Designing a helical minibinder against a GntR family regulator

A surface that mixes greasy side chains, exposed backbone and charges of both signs poses an awkward chemical problem. A binder has to cover the nonpolar parts while compensating any polar group that it takes away from water. The site on this target, a GntR family transcriptional regulator from Desulfuromonadaceae, was such a surface, built largely from loops and short stretches of helix.

Target sequence: MPDQSLEYKVYQQIKDMMLNFDIVPGQRIVITELAEKLGVSRTPVKMALIMLSKEGFVDYAPRQSCYTIHQYSKEELDSLHDFRVLLELGALPKSIENLTPAKMKELEKKAQDFKRAGDIDKRELRFMLDLSFHSCFVDLAGSPYLSEAYREVYQRFFMRRRISNFFGDRYTHAFAEHEEILEAFRQRDAERAKRAICTHAAATKEFVDSIYF

Starting binder sequence: SISKEDIKKLVKEFKKLAKEILKEDPDMTKEQVHMMLLYKLDAGLEDALAPLYKKYLKKKKEDKEEAKKLGDEVKAKVYESLEIIKIVKDGLKD

Structure prediction before any mutation:
Amino acid sequence: MPDQSLEYKVYQQIKDMMLNFDIVPGQRIVITELAEKLGVSRTPVKMALIMLSKEGFVDYAPRQSCYTIHQYSKEELDSLHDFRVLLELGALPKSIENLTPAKMKELEKKAQDFKRAGDIDKRELRFMLDLSFHSCFVDLAGSPYLSEAYREVYQRFFMRRRISNFFGDRYTHAFAEHEEILEAFRQRDAERAKRAICTHAAATKEFVDSIYF
Amino acid sequence: SISKEDIKKLVKEFKKLAKEILKEDPDMTKEQVHMMLLYKLDAGLEDALAPLYKKYLKKKKEDKEEAKKLGDEVKAKVYESLEIIKIVKDGLKD
Repeated sequence: MPDQSLEYKVYQQIKDMMLNFDIVPGQRIVITELAEKLGVSRTPVKMALIMLSKEGFVDYAPRQSCYTIHQYSKEELDSLHDFRVLLELGALPKSIENLTPAKMKELEKKAQDFKRAGDIDKRELRFMLDLSFHSCFVDLAGSPYLSEAYREVYQRFFMRRRISNFFGDRYTHAFAEHEEILEAFRQRDAERAKRAICTHAAATKEFVDSIYF
Repeated sequence: SISKEDIKKLVKEFKKLAKEILKEDPDMTKEQVHMMLLYKLDAGLEDALAPLYKKYLKKKKEDKEEAKKLGDEVKAKVYESLEIIKIVKDGLKD
């Protein structure tokens, strides 16, 4: 059942603005200005901000009596990174157990789709394709709760700047790292998969840290 | 390419803006303000790339050698942009 309320539509519009850096982490939200920009009254904006606040995407700043876009500290980002990796590693035993030739082909297709998006053509699509690849092997574990948690953690971790994460040589190295994960799955080698996943995750974190931290 | 003088001016302007924001938002830490400004810089650098990127996409349909040259230029601008972000980050820590 899709949520088609005005509040939900405004909630999605605000999330899109955050993903596109139309509003950035730490930025103060002026409800009146946002309502005017979105062409709605203040009430649905307030309701959407309450929803986002409960989910941790915005914060209420008591001294300014306003909302701000949640800004992840390095410690919070490290924790989100650790949790994302934990969920991927936790899925591995069942994901390998449930692996079929058809699912192996699906994993290979999703990794190839990421590679084929090119270095510079479809930057927005790269988040979707990277998540699609990682979700594919996580979903193979057969736990809807694990799959849902993984997608939420992935969104929070990657609701940041895109130019630094998915462009240039880092993106090319990600292809090789995905291939190592695929090879571990082809061989049903859980320990190799664990090392490949940890190496891939560490390389991404190191790159982002070198730019922002 | 960006000169050392342009970089120094940019860092100085970002330091000034950070001080103004800290005065207006006393609940924010210096680190929080600096990170917010780095995110805005990253977004602005991507916006500056957009015309070249669109030109590259158009040329991919017309002229593969010109498209390759433009693609290499986009990649170079991305590396330059990443370097600018790192320099400003380091300069703000002073």

The 94-residue binder met the target mainly through its second and third helices. Each candidate carried one substitution in the binder and was compared with the current lead, the best design up to that point. All structures and binding effects described here are computational predictions, not measurements.

The predicted outcome of Y39S for engagement of the target was a loss. Tyr39, in the second helix, had rested against the target's Phe21, Val24, Pro25 and Tyr212. Serine kept only Phe21 and Val24, and the binder's nearby Met35 also lost touch with Tyr212. The large ring probably bridged two parts of the target that serine was too short to span.

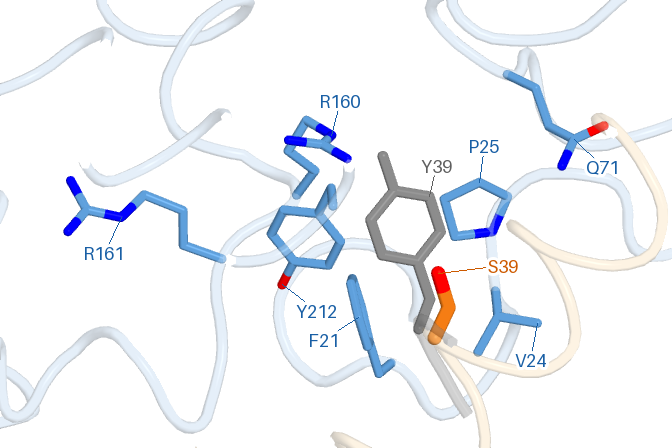
Y39S beside the target's Phe21, Val24, Pro25 and Tyr212, with the old side chain gray, the new one orange and target residues blue. Throughout, dashed lines are the polar contacts of just the one model drawn; the text goes by what most predictions agree on, which may be fewer bonds.

Against the target, the Y53W form was predicted to perform on a par with the current lead. Tyr53, further along the same helix, had hydrogen-bonded to the backbone of the target's Ile120 and Lys122. Tryptophan gave up those bonds but lay against Ile120, Asp121 and Phe166, so added packing may have offset the loss.

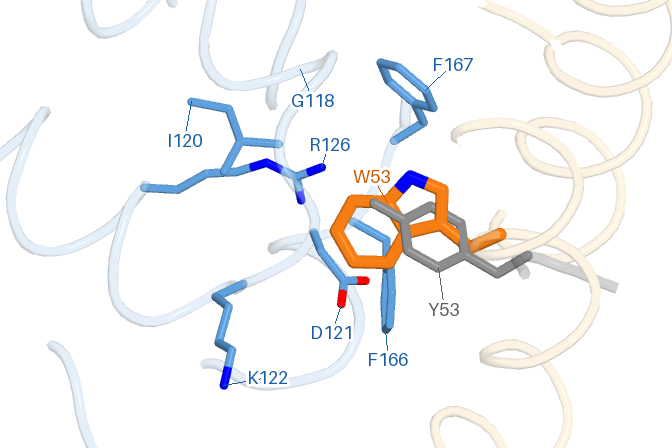
Y53W among the target's Ile120, Asp121, Lys122 and Phe166.

With K86E, the modelled interaction was undermined. Lys86, in the third helix, had leaned on the target's Ser210 and Ile211, and the variant could not be placed reliably on the target. Glutamate is shorter and oppositely charged, and may have been unwelcome near the target's Asp209, though that remained a guess.

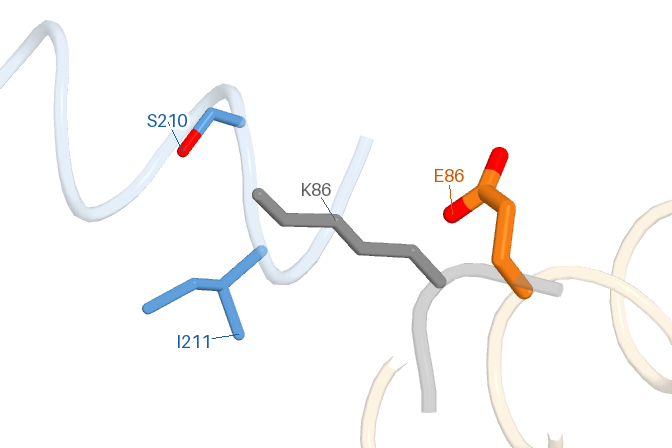
K86E next to the target's Ser210 and Ile211.

K60R also brought a loss in predicted engagement. Lys60, late in the second helix, had formed a salt bridge with the target's Asp121, whereas arginine paired with Asp119. Since charge and a salt bridge were both retained, the contacts did not clearly explain the result.

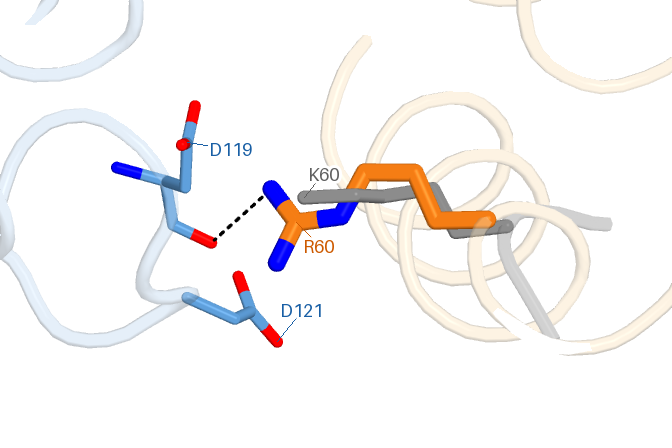
K60R with the target's Asp119 and Asp121.

The M36Q form was expected to bind less well than the current lead. Met36, in the second helix, had covered the target's Gly26 and Gln27. Glutamine replaced that packing with a hydrogen bond to the Gly26 backbone. A polar amide pays to shed its water, and the new bond apparently did not make up for the lost nonpolar cover.

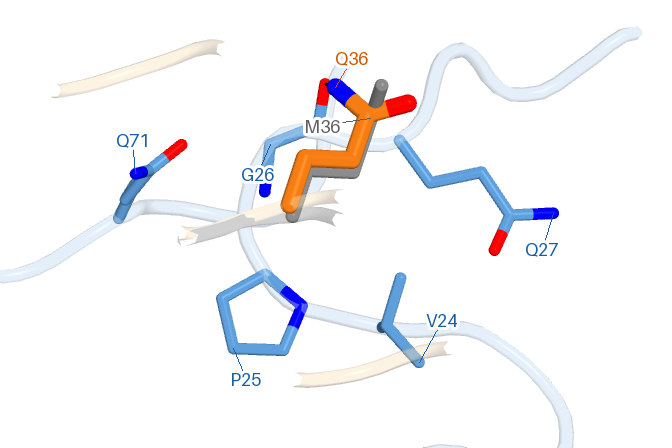
M36Q by the target's Gly26 and Gln27.

Y53R left the predicted interaction essentially undisturbed. Like tyrosine, arginine hydrogen-bonded to the backbone of the target's Ile120 and touched Asp121. It lost the bond to Lys122 and brought positive charge close to the target's Arg123, with little apparent cost.

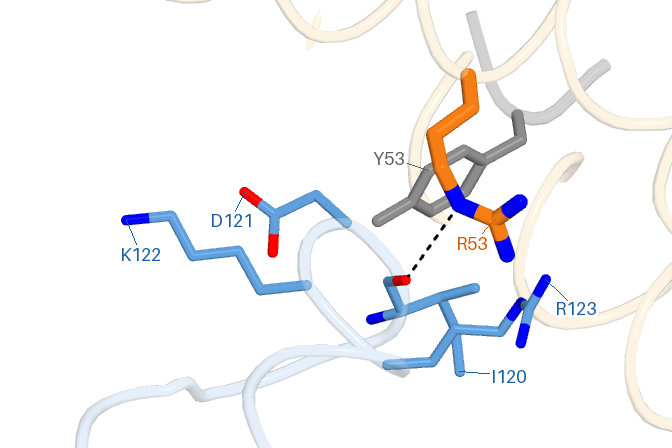
Y53R near the target's Ile120, Asp121, Lys122 and Arg123.

The outcome of M35E was a large loss in computed engagement. Met35, in the second helix, had nestled against Tyr212 and Phe213 at the target's C-terminus. With glutamate, no dependable binding arrangement emerged. A likely reason was that aromatic rings offer a carboxylate little in exchange for the water it must give up.

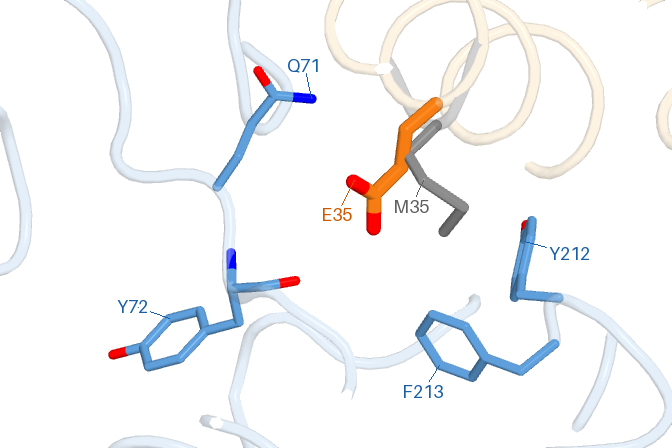
M35E facing the target's Tyr212 and Phe213.

The E24N form performed about as well as the current lead in the predictions. Glu24, in the first helix, had only grazed the target's Gln64, and asparagine made no lasting contact, as suited a peripheral position. Elsewhere, the binder's Glu46 lost its salt bridge to the target's Arg161, as it had in several other neutral candidates.

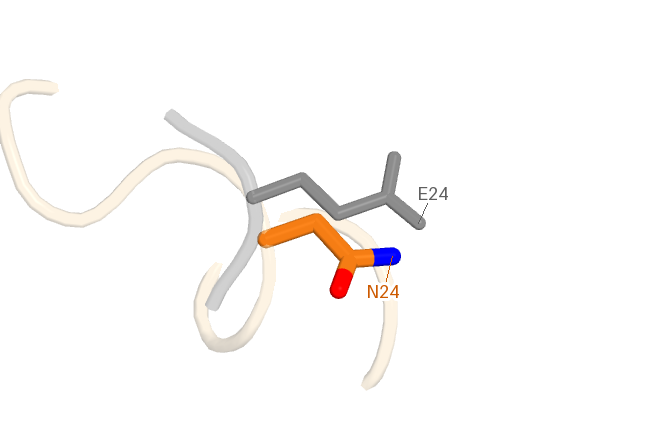
E24N, with no target residue close enough to be drawn.

With A43G, the predicted interaction was severely undermined. The methyl group of Ala43, in the second helix, had sat against the target's Phe21, and the glycine variant had no trustworthy placement. Removing the methyl may have opened a gap at the ring, loosened the helix through glycine's flexibility, or both.

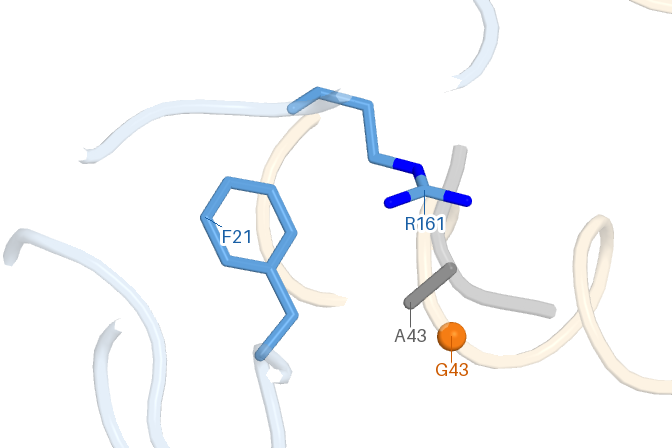
A43G, laid onto the earlier design's pose, with the target's Phe21 and Arg161.

For V74Y, the outcome was no real change in predicted engagement. Val74, in the third helix, had touched the target's Ile120 and Phe167, while tyrosine touched only Ile120. There seemed to be room for a ring here but no reward for it. Nothing had yet displaced the starting design.

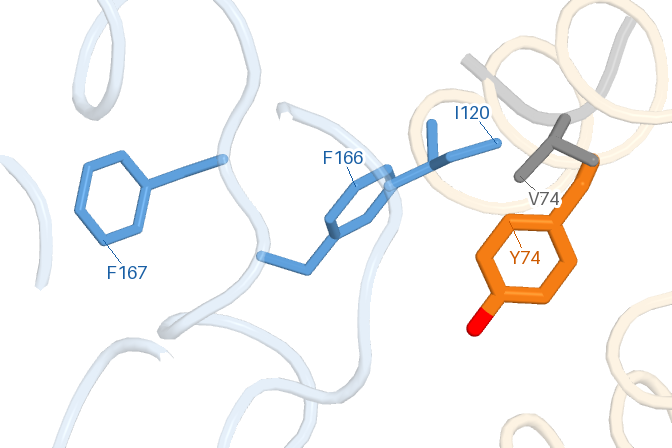
V74Y near the target's Ile120, Phe166 and Phe167.

Against the target, the M36F form was predicted to perform better than the current lead. Phenylalanine kept methionine's contacts with the target's Gly26 and Gln27 and extended them to Val24. A flat, nonpolar ring plausibly covered this loop more fully. Elsewhere, the binder's Asp25 gained a salt bridge to the target's Arg28, while the binder's Lys40 lost its hydrogen bond to Gln27. Phe36 was carried forward.

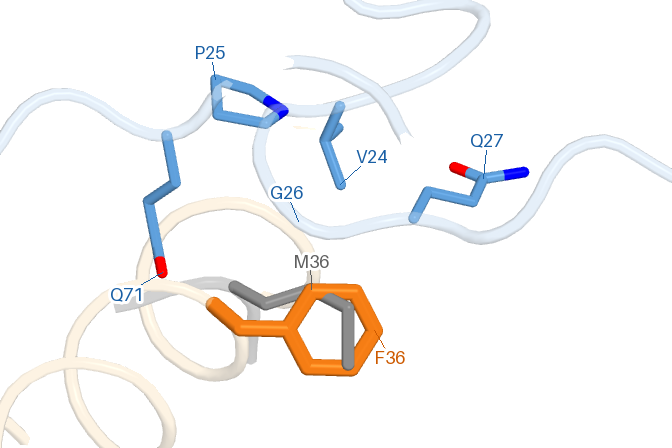
M36F over the target's Val24, Gly26 and Gln27.

Y53T left the modelled interaction about as it was. In the current lead, Tyr53 had bonded to the backbone of the target's Ile120 and Lys122 and lain against Ile120 and Arg123. Threonine touched only Asp121, as the binder's Leu57 now did too. Neither the ring nor its hydrogen bonds seemed essential.

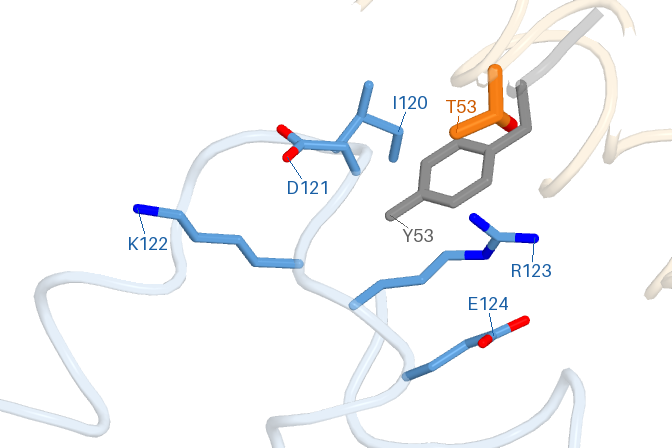
Y53T beside the target's Ile120, Asp121, Lys122 and Arg123.

The predicted outcome of Y53G was a loss. Glycine gave up the tyrosine's contacts and scarcely reached the target's Ile120, and the binder's Tyr56 lost its hydrogen bond to Asp121. Because tryptophan, arginine and threonine had all been tolerated, the position probably needed some side chain, for modest packing or to steady the helix.

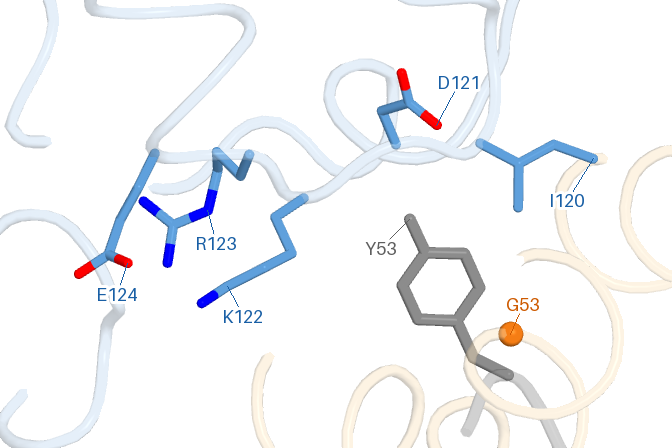
Y53G beside the target's Ile120, Asp121 and Arg123.

The F36I form was expected to bind far less well than the current lead. Of the target's Val24, Gly26 and Gln27, all covered by phenylalanine, isoleucine reached only Gly26. Nonpolar character alone was evidently insufficient. Isoleucine branches close to the backbone and probably lacked the reach of methionine or the broad face of phenylalanine.

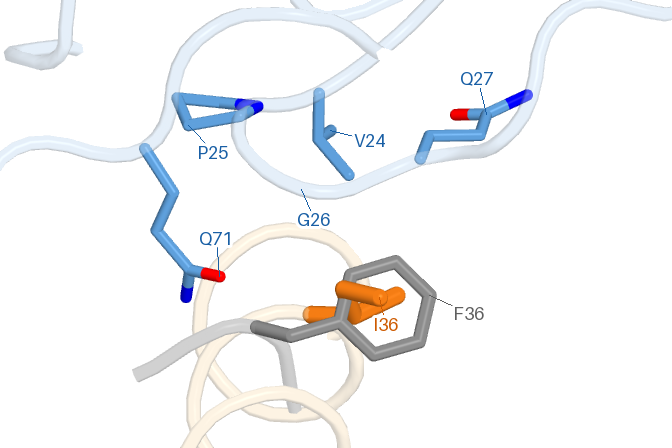
F36I by the target's Val24, Gly26 and Gln27.

With M28R, the predicted interaction was reinforced. Met28, in the loop before the binder's second helix, had made no persistent contact. Arginine hydrogen-bonded to the backbone of the target's Gly26, a natural role for a long side chain tipped with donors. Unlike glutamine at position 36, it supplied this bond without sacrificing packing, which may explain the difference. The candidate became the current lead.

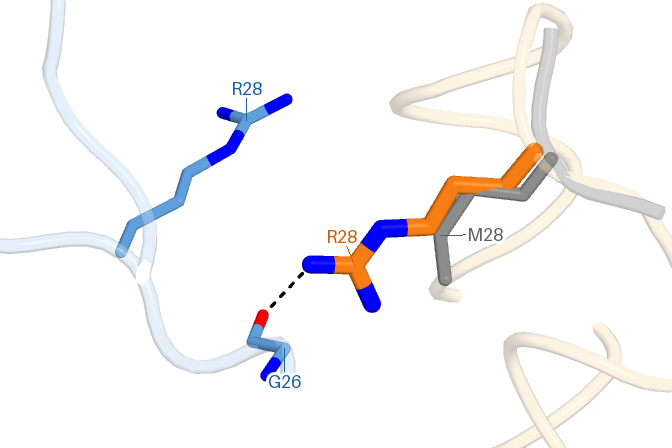
M28R with the target's Gly26 and Arg28.

The outcome of M35L for predicted engagement was an improvement. Leucine preserved methionine's contacts with the target's Tyr212 and Phe213 and added one with Gln71. Where glutamate had brought charge, leucine stayed nonpolar, and its less flexible, branched end may have fitted the rings more snugly. It too was kept.

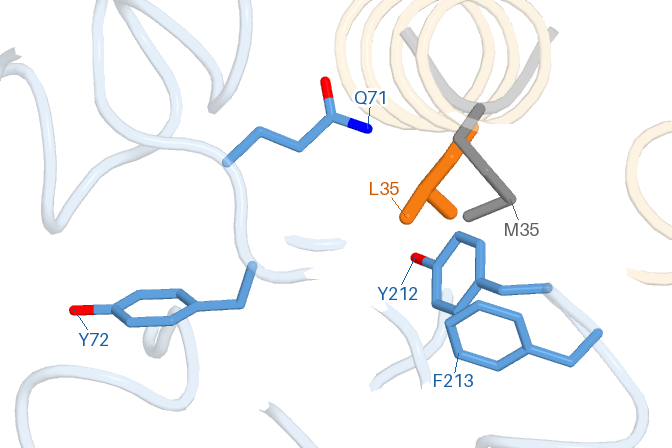
M35L among the target's Gln71, Tyr212 and Phe213.

The best design overall combined M36F, M28R and M35L, and was predicted, with a confidently modelled interface, to bind far better than the starting design.

Final binder sequence: SISKEDIKKLVKEFKKLAKEILKEDPDRTKEQVHLFLLYKLDAGLEDALAPLYKKYLKKKKEDKEEAKKLGDEVKAKVYESLEIIKIVKDGLKD

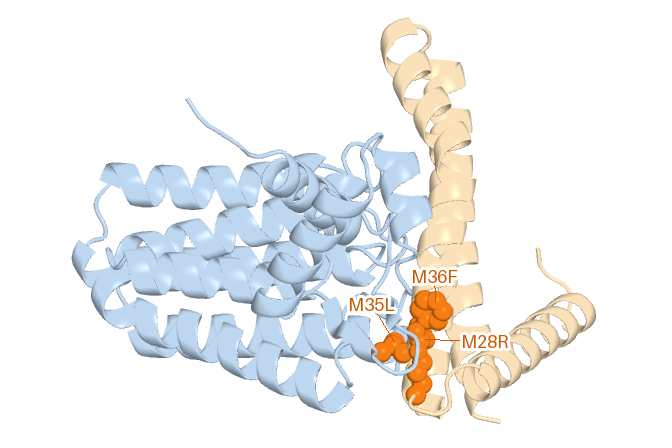
The whole final complex, with the target pale blue, the binder pale orange and the side chains that differ from the start as orange spheres.

The predictions favored a binder whose second helix laid well-fitted nonpolar side chains across the target's Phe21 to Gln27 segment and C-terminal aromatic residues. That meant leucine at position 35 against Tyr212 and Phe213, phenylalanine at 36 over the Gly26 loop, tyrosine at 39 spanning Phe21 and Tyr212, and alanine at 43 against Phe21. Around this core they favored arginine at 28 for the target's Gly26 backbone, lysine at 60 for Asp121, and lysine at 86 beside Ile211. The binder's Val78, Leu82, Ile85 and Lys89 also lined the interface but were never varied.

Binder positions 24, 53 and 74 accepted change without predicted gain. The predictions argued against negative charge at 35 or 86, glutamine or isoleucine at 36, a side chain as small as serine at 39, arginine at 60, and glycine at 43 or 53.